Interviewer: The starting design is a 69-residue minibinder against a bacterial PRC-barrel domain-containing protein.

Target, possibly a single domain: MKMTFLKTIGLPIISEQAEGPVAFMKEVLINPETGAIMAISLVGSKKVISIADIRQWSMSGIRIVDETAIIDRSELIKLSEFSEEKERIFAKQVAKEDGRVLGIVHDFVVDTQVGQLTQLYVVKKAFFFFTVEKRIIDYREIVEILEDTVIVKNDLSGKKERIEEFFELRDKVKIMTPARYN

Starting binder: MDLDDLSDEEVKDILRRQYDQMAAEYRALGYSDDNIYHYFFRAAVALGFDLDRVEDVVVELRAEAKARR

Modelled complex:
């Protein structure tokens, strides 16, 4: 299933062993060398859940067997290979190899079945109020992910798009009303 | 309004007011507080509020609700 980060942020973590959510998803932690999803981080906690311990990742929530899936970051050896800044994708600056700044990562796409970063949504703002440019960058066009910057190829295949301003808070929430499952 | 001109506390005050309005509406429609926190978090970050300030507010709001019980 392909999901954007903004659609998955704040999703409840559901354990079959508990009533109601046990945590809420904060960020997707990405291997900066491979683009693989390593883990998710949690709101108000330094703990993580390994991608291997996620049973289901849907718009209704992120399912785990029980709370033993919620571990200290140090227990996941792959996370120790990189700085925390390299694993975070949201809000990084995006620049071409020649140094031209394209904007910031406003959103990104993950494939939750394959466990892979697939696309960046990059926006460039002007005049404080308006996004003047939007670009979709395929993962294969990423050259390197650094602590504060994503470096992309000089020769990009994606189209530039002018985007509208963001919707009012209420309208976005109404659109995303969860389905009842009774 | 330019969010970069606001202090962290001014940003959090705006976020709390937006939460109060949204929560009142959605509680009346039968949504759980946990669903409301999720939708608020997603919407606020999508509007360009700093993720760390939104996180701070959500954590504070959950703690306040727990203390009232």
């Amino acid at each position: 299933m392909k999901m954007t980060f903004l659609k998955t942020i704040g999703l409840p973590i559901i354990s079959e062993q508990a009533e109601g959510p046990v945590a809420f998803m904060k960020e997707v932690l990405i291997n900066p060398e491979t683009g693989a999803i390593m883990a998710i981080s949690l709101v108000g906690s330094k703990k993580v859940i390994s991608i291997a311990d996620i049973r289901q990742w849907s718009m209704s929530g992120i399912r785990i067997v029980d709370e033993t899936a919620i571990i200290d970051r140090s227990e996941l050896i792959k996370l120790s290979e990189f700085s925390e800044e390299k694993e975070r994708i949201f809000a990084k600056q995006v620049a071409k190899e020649d140094g031209r700044v394209l904007g910031i990562v406003h959103d990104f796409v993950v494939d939750t079945q394959v466990g892979q970063l697939t696309q960046l949504y990059v926006v460039k703002k002007a005049f404080f109020f308006f996004t003047v440019e939007k670009r979709i960058i395929d993962y294969r066009e990423i050259v390197e992910i650094l602590e504060d910057t994503v470096i992309v190829k000089n020769d990009l295949s994606g189209k530039k798009e002018r985007i509208e301003e963001f919707f009012e808070l209420r309208d976005k929430v109404k659109i995303m009303t969860p389905a009842r499952y009774n | 309004m330019d969010l970069d001109d606001l202090s962290d506390e001014e940003v959090k005050d705006i976020l709390r007011r937006q939460y109060d309005q949204m929560a009142a509406e959605y509680r009346a429609l039968g949504y759980s507080d946990d669903n409301i926190y999720h939708y608020f978090f997603r919407a606020a970050v999508a509007l360009g509020f700093d993720l760390d300030r939104v996180e701070d507010v959500v954590v504070e709001l959950r703690a306040e609700a727990k203390a009232r019980r």

How does it sit?

Designer: Its second helix lies along target residues Leu6 to Leu11, with binder His38 and Arg42 hydrogen bonding to the backbone and binder Phe41 and Val45 against target Ile9. Its third helix meets target Phe24 and Lys26, the latter through a salt bridge from binder Glu55. All structures and affinity changes here are computed, not measured.

Interviewer: What does Asp2→Asn + Ala46→Thr do to the binder?

Designer: It is expected to enhance affinity and becomes the incumbent, the design that subsequent mutants build on. In the second helix, Ala46 only grazes target Leu6 and His106, whereas the larger threonine rests against Leu6. Position 2, in a loop, loses a faint contact with target Phe128. Better packing is a plausible cause, but the mutations come together and the pose shifts, so neither can take the credit.

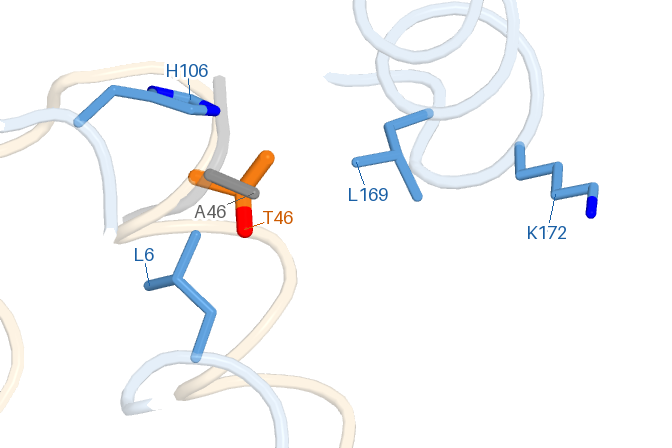
Ala46→Thr beside target Leu6 and His106, with the old side chain gray, the new one orange and target residues blue. Dashes in these pictures mark polar contacts in a single prediction; a bond that most other predictions lack is treated as absent in the text.

Interviewer: And Phe41→Met?

Designer: Expected affinity is about the same, so the incumbent stays. Methionine gives up the ring's contact with target Gly10 but still reaches target Ile9 and Val43. A flexible hydrophobic chain apparently serves this patch as well as an aromatic one.

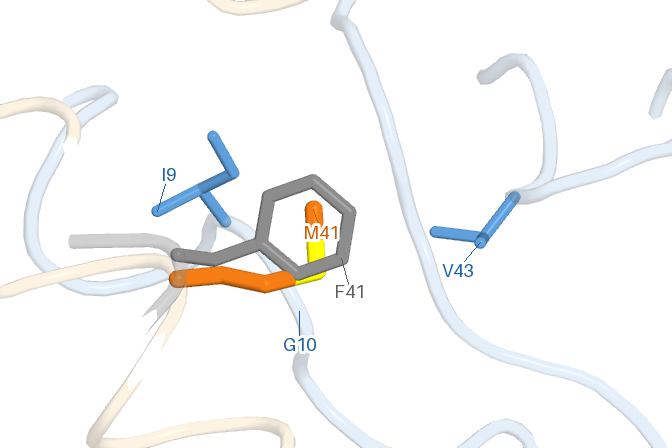
Phe41→Met with target Ile9, Gly10 and Val43.

Interviewer: What about Asn35→Ala?

Designer: No real change in affinity is expected, and it is not kept. Neither side chain at this second-helix position touches the target steadily, so there seems little to lose in this pose.

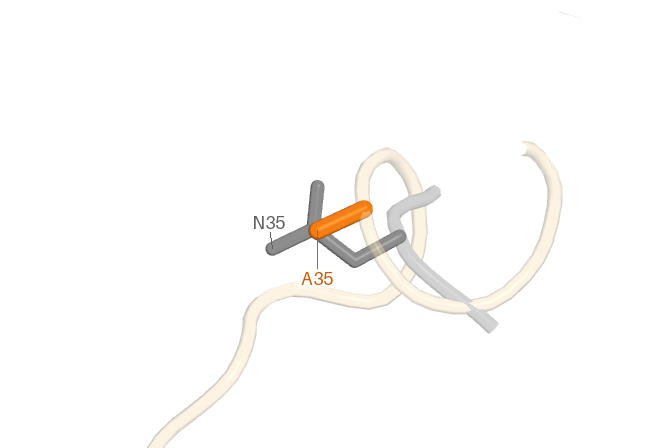
Asn35→Ala, with no target residue near enough to draw.

Interviewer: How does Leu51→Ile fare?

Designer: We expect enhanced affinity, and it is carried forward. In the incumbent, this third-helix leucine touches target Ile9, Lys26 and Glu27. Isoleucine keeps those and adds target Phe5 and Phe90, so branching closer to the backbone may suit this hydrophobic patch. Binder His38 also gains a hydrogen bond to the backbone of target Lys7.

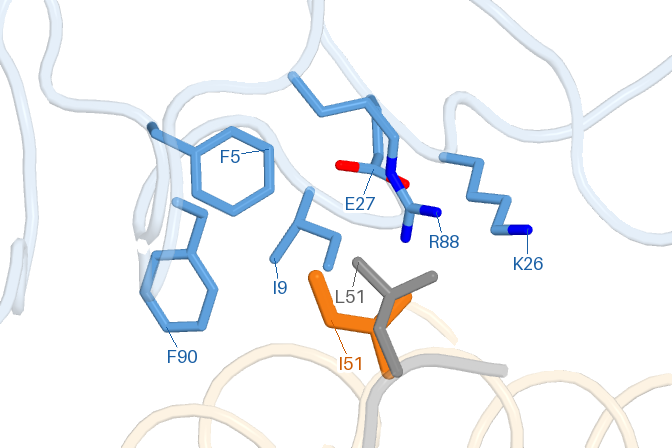
Leu51→Ile among target Phe5, Ile9, Lys26, Glu27 and Phe90.

Interviewer: What happens with Ser32→Pro?

Designer: This mutation is expected to enhance affinity and joins the incumbent. Neither residue makes a steady target contact, but proline may stiffen the loop leading into the second helix. The pose shifts: binder Asn35 meets target Pro12, while binder His38 swaps its hydrogen bond to target Lys7 for packing and gains a backbone-to-backbone bond with target Gly10.

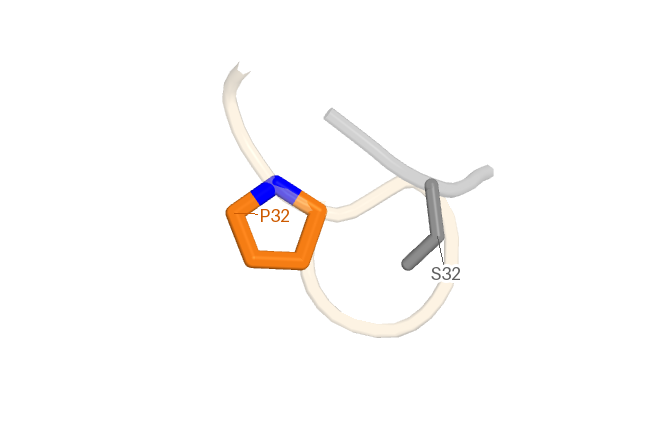
Ser32→Pro, with no target residue close enough to show.

Interviewer: And Arg62→Lys?

Designer: It is expected to reduce affinity sharply, and is dropped. Arginine lies against target Phe24 from the third helix, while lysine finds no steady partner. Binder Tyr37 loses that ring too. Since the charge is unchanged, I infer that arginine's reach and flat guanidinium group are what suit the aromatic surface.

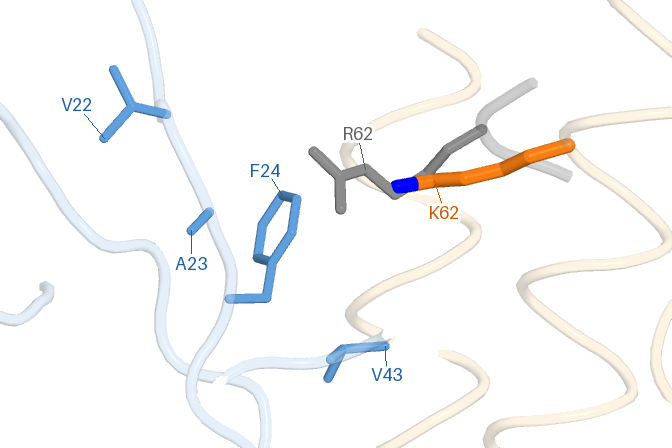
Arg62→Lys near target Phe24 and Val43.

Interviewer: What comes of Leu3→Val + Ile36→Val + Lys66→Glu?

Designer: A large reduction in affinity is expected, so the incumbent stands. None of these positions, in the opening loop, second helix and third helix, holds a target contact before or after. Binder His38 loses its packing on target Lys7 and its backbone bond with target Gly10, but the contacts don't reveal why.

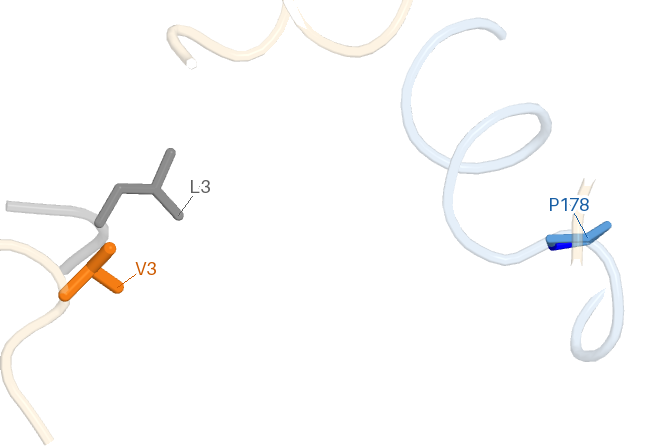
Leu3→Val with target Pro178.

Interviewer: Take Asp34→Glu + Arg42→Tyr + Leu47→Asn.

Designer: Expected affinity is greatly reduced, and the mutant is set aside. In the incumbent, these second-helix residues touch target Pro21, Leu6 and Lys7, and Ile175, respectively. The mutant has no reliable placement, so its contacts are unknown. A rigid ring replacing arginine, or a polar amide replacing leucine, could spoil the packing, but no single cause is isolated.

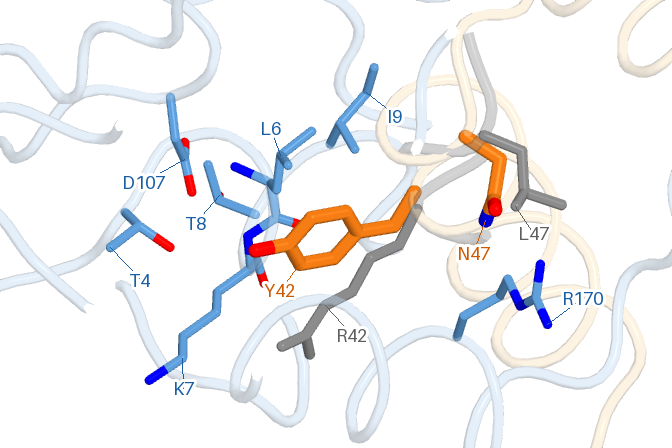
Arg42→Tyr + Leu47→Asn laid onto the earlier design's pose, with target residues including Leu6, Lys7 and Arg170.

Interviewer: How about Asn35→Ile + Tyr39→Ala + Phe40→Thr?

Designer: That is expected to reduce affinity greatly and is not adopted. Position 35 trades target Pro12 for a glancing contact with target Tyr181. The pose moves, and binder His38 loses its backbone bond with target Gly10. Positions 39 and 40 have no steady target contact either way, though their rings might support the binder's own fold.

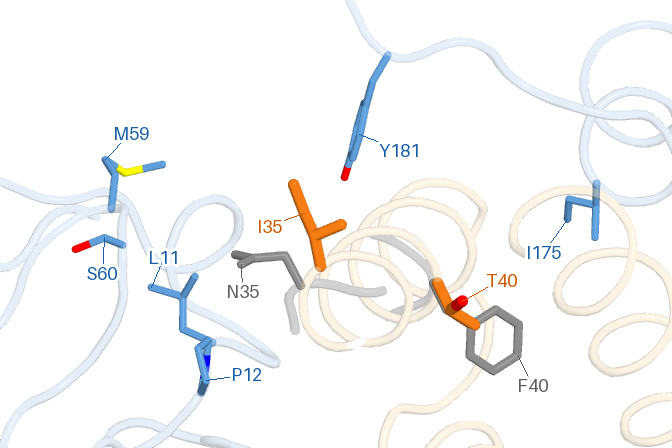
Asn35→Ile and Phe40→Thr, with target residues including Pro12, Ile175 and Tyr181.

Interviewer: What does Phe41→Ile do?

Designer: We expect it to reduce affinity, so phenylalanine stays. Isoleucine keeps target Ile9 and Gly10 but misses Val43. The pose shifts, and binder His38 loses its hydrogen bond to the backbone of target Ile9. Methionine reaches Val43 and is tolerated, which suggests that this position needs length as well as hydrophobicity.

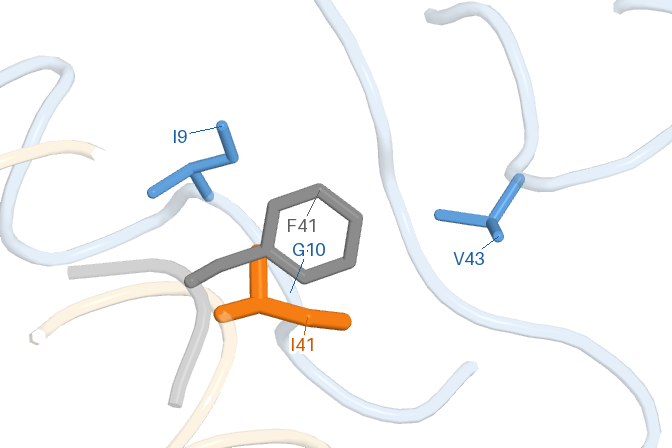
Phe41→Ile with target Ile9, Gly10 and Val43.

Interviewer: And Asn35→Ala + Tyr39→Ala?

Designer: Affinity is expected to be much reduced, and the pair is discarded. Ala35 leaves target Pro12 and only skims target Pro178 and Ala179. Ala39 gains Pro178, but the pose shifts and binder His38 loses its backbone bond with target Gly10. The earlier neutral result for Asn35→Ala casts suspicion on Tyr39→Ala, although Asn35 has no Pro12 contact to lose in that earlier design.

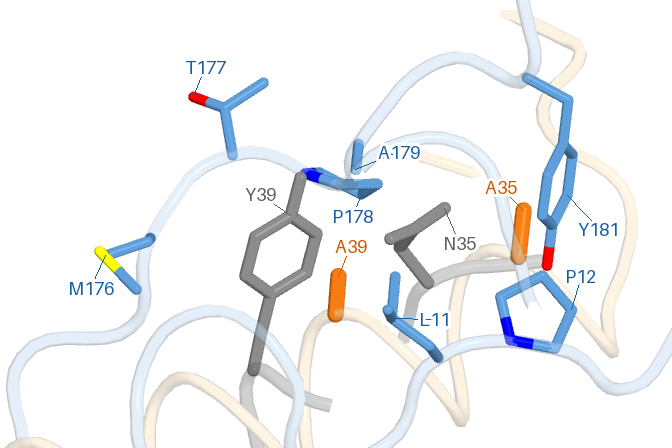
Asn35→Ala + Tyr39→Ala, with target residues including Pro12, Pro178 and Ala179.

Interviewer: What about Ala44→Pro + Val58→Ile?

Designer: Reduced affinity is expected, leaving the incumbent in place. Position 58, in the third helix, touches target Val43 with either side chain. Pro44 adds only a brush with target Met176, and binder Asn35 loses target Pro12. Proline cannot donate a helical backbone hydrogen bond and may distort the second helix, though its effect is not isolated.

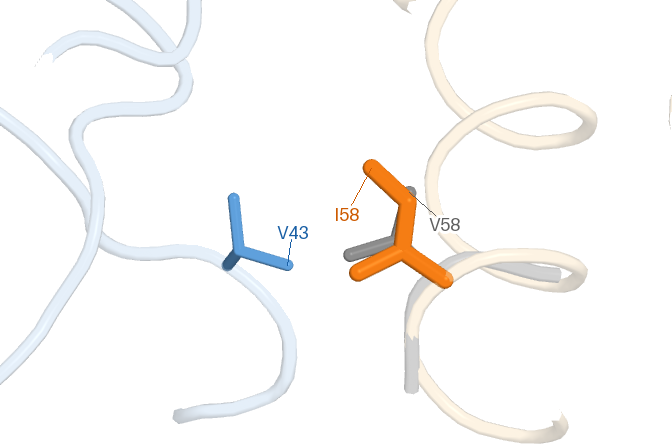
Val58→Ile beside target Val43.

Interviewer: How does Ala43→Ser + Val45→Thr turn out?

Designer: It is expected to reduce affinity severely and is left behind. Binder Ala43 has no steady contact, but binder Val45 sits against target Leu6 and Phe90. Threonine would put a hydroxyl on that nonpolar surface, probably at a cost. With two mutations and no dependable pose for the mutant, that remains an inference.

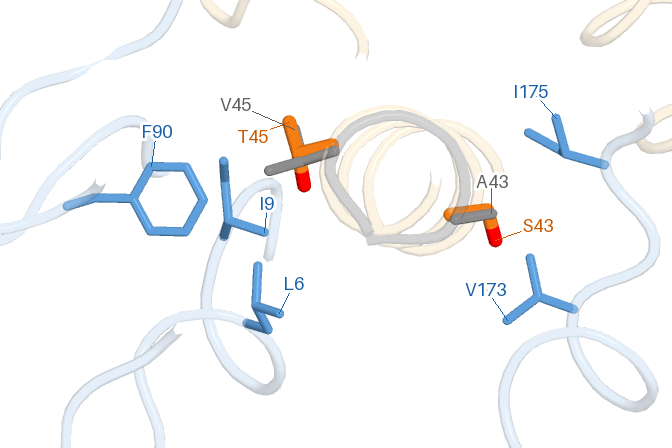
Ala43→Ser + Val45→Thr overlaid on the earlier design's pose, with target residues including Leu6, Ile9 and Phe90.

Interviewer: And Val11→Ser + Phe41→Met + Glu55→Asp?

Designer: Together they are expected to enhance affinity, and all enter the incumbent. Position 11, in the first helix, has no steady target contact before or after. Met41 again keeps target Ile9 and Val43 while losing Gly10. The shorter Asp55 preserves glutamate's salt bridge with target Lys26, packing on Val43 and hydrogen bond to the Gly44 backbone. Binder Val45 moves from target Leu6 to Ile9. These contacts don't clearly explain the gain, and Phe41→Met alone is neutral in an earlier design.

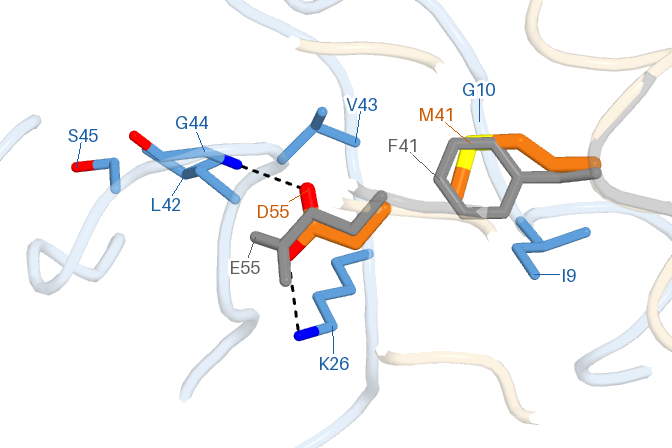
Phe41→Met and Glu55→Asp, with target residues including Ile9, Lys26, Val43 and Gly44.

Interviewer: What does Tyr39→Ala do by itself?

Designer: We expect a steep reduction in affinity, so tyrosine remains. In this incumbent it lies against target Tyr181, which alanine scarcely reaches, and binder His38 also loses its packing on target Lys7. Yet mutants containing Ala39 fare badly even when Tyr39 has no steady contact to lose, so the ring may also brace the binder.

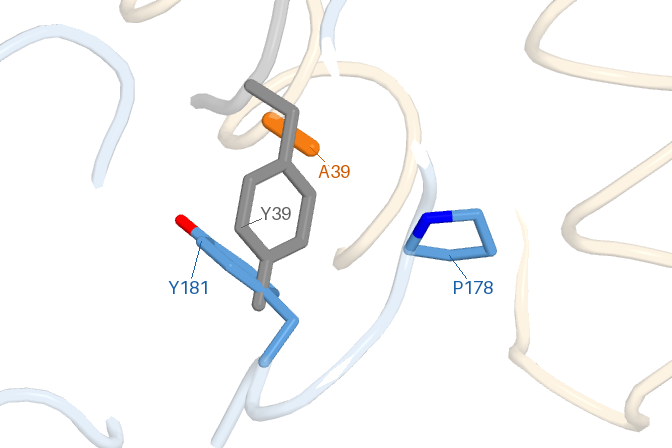
Tyr39→Ala near target Pro178 and Tyr181.

Interviewer: What about Phe40→Ala + Leu61→Val?

Designer: The pair is expected to reduce affinity greatly and is not retained. Position 40 loses a marginal contact with target Met176, and position 61, in the third helix, has no steady partner either way. Binder Gln18 leaves target Met176, and binder Ile51 exchanges target Ile9 for Phe5 and Phe90. Shrinking both hydrophobic residues might loosen the binder's core.

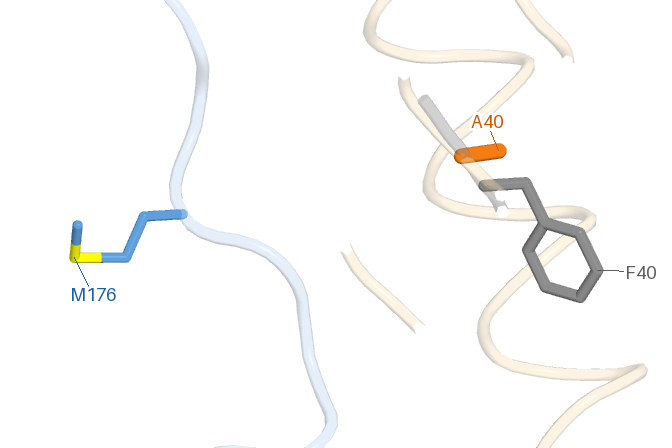
Phe40→Ala near target Met176.

Interviewer: And Gln18→Ile + His38→Val + Tyr39→Met?

Designer: Expected affinity is heavily reduced, so the incumbent holds. In the first helix, position 18 trades target Val173 and Met176 for Ile175. Met39 loses target Tyr181, and the pose shifts. Val38 touches target Gly10 and Phe24, but histidine's hydrogen bonds to the Ile9 and Gly10 backbone are gone. Valine's side chain cannot hydrogen bond, which probably contributes, although the blame cannot be divided.

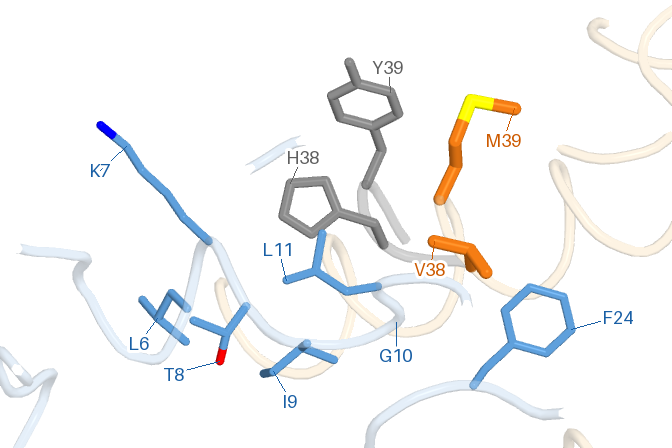
His38→Val and Tyr39→Met, with target residues including Ile9, Gly10, Leu11 and Phe24.

Interviewer: Which design comes out best overall?

Designer: The one carrying Asp2→Asn + Val11→Ser + Ser32→Pro + Phe41→Met + Ala46→Thr + Leu51→Ile + Glu55→Asp. It is expected to enhance affinity greatly over the start, and its interface is predicted with confidence.

Final binder: MNLDDLSDEESKDILRRQYDQMAAEYRALGYPDDNIYHYFMRAAVTLGFDIDRVDDVVVELRAEAKARR

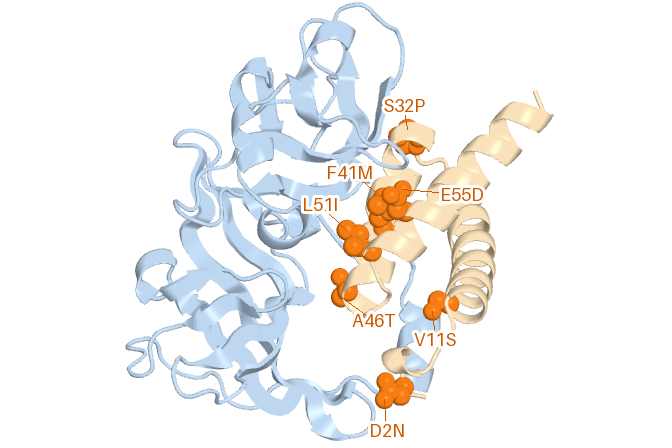
The whole final complex, with the target pale blue, the binder pale orange and side chains that differ from the start as orange spheres.

Interviewer: So what does this target want from a binder?

Designer: The predictions favor hydrophobic cover around target Ile9: a long side chain at binder position 41 that also reaches target Val43, valine at 45 and isoleucine at 51. They favor arginine at 62 against target Phe24, tyrosine at 39 near target Tyr181 and proline at 32 ahead of the second helix. The best design also keeps His38 bonded to the target backbone and an acidic residue at 55 paired with target Lys26, though neither is tested alone.

They argue against isoleucine at 41, alanine at 39 and lysine at 62. More tentatively, since the evidence comes from combined mutations, they disfavor polar residues at 45 and 47, proline within the second helix, and shrinking hydrophobic residues that may hold the binder together.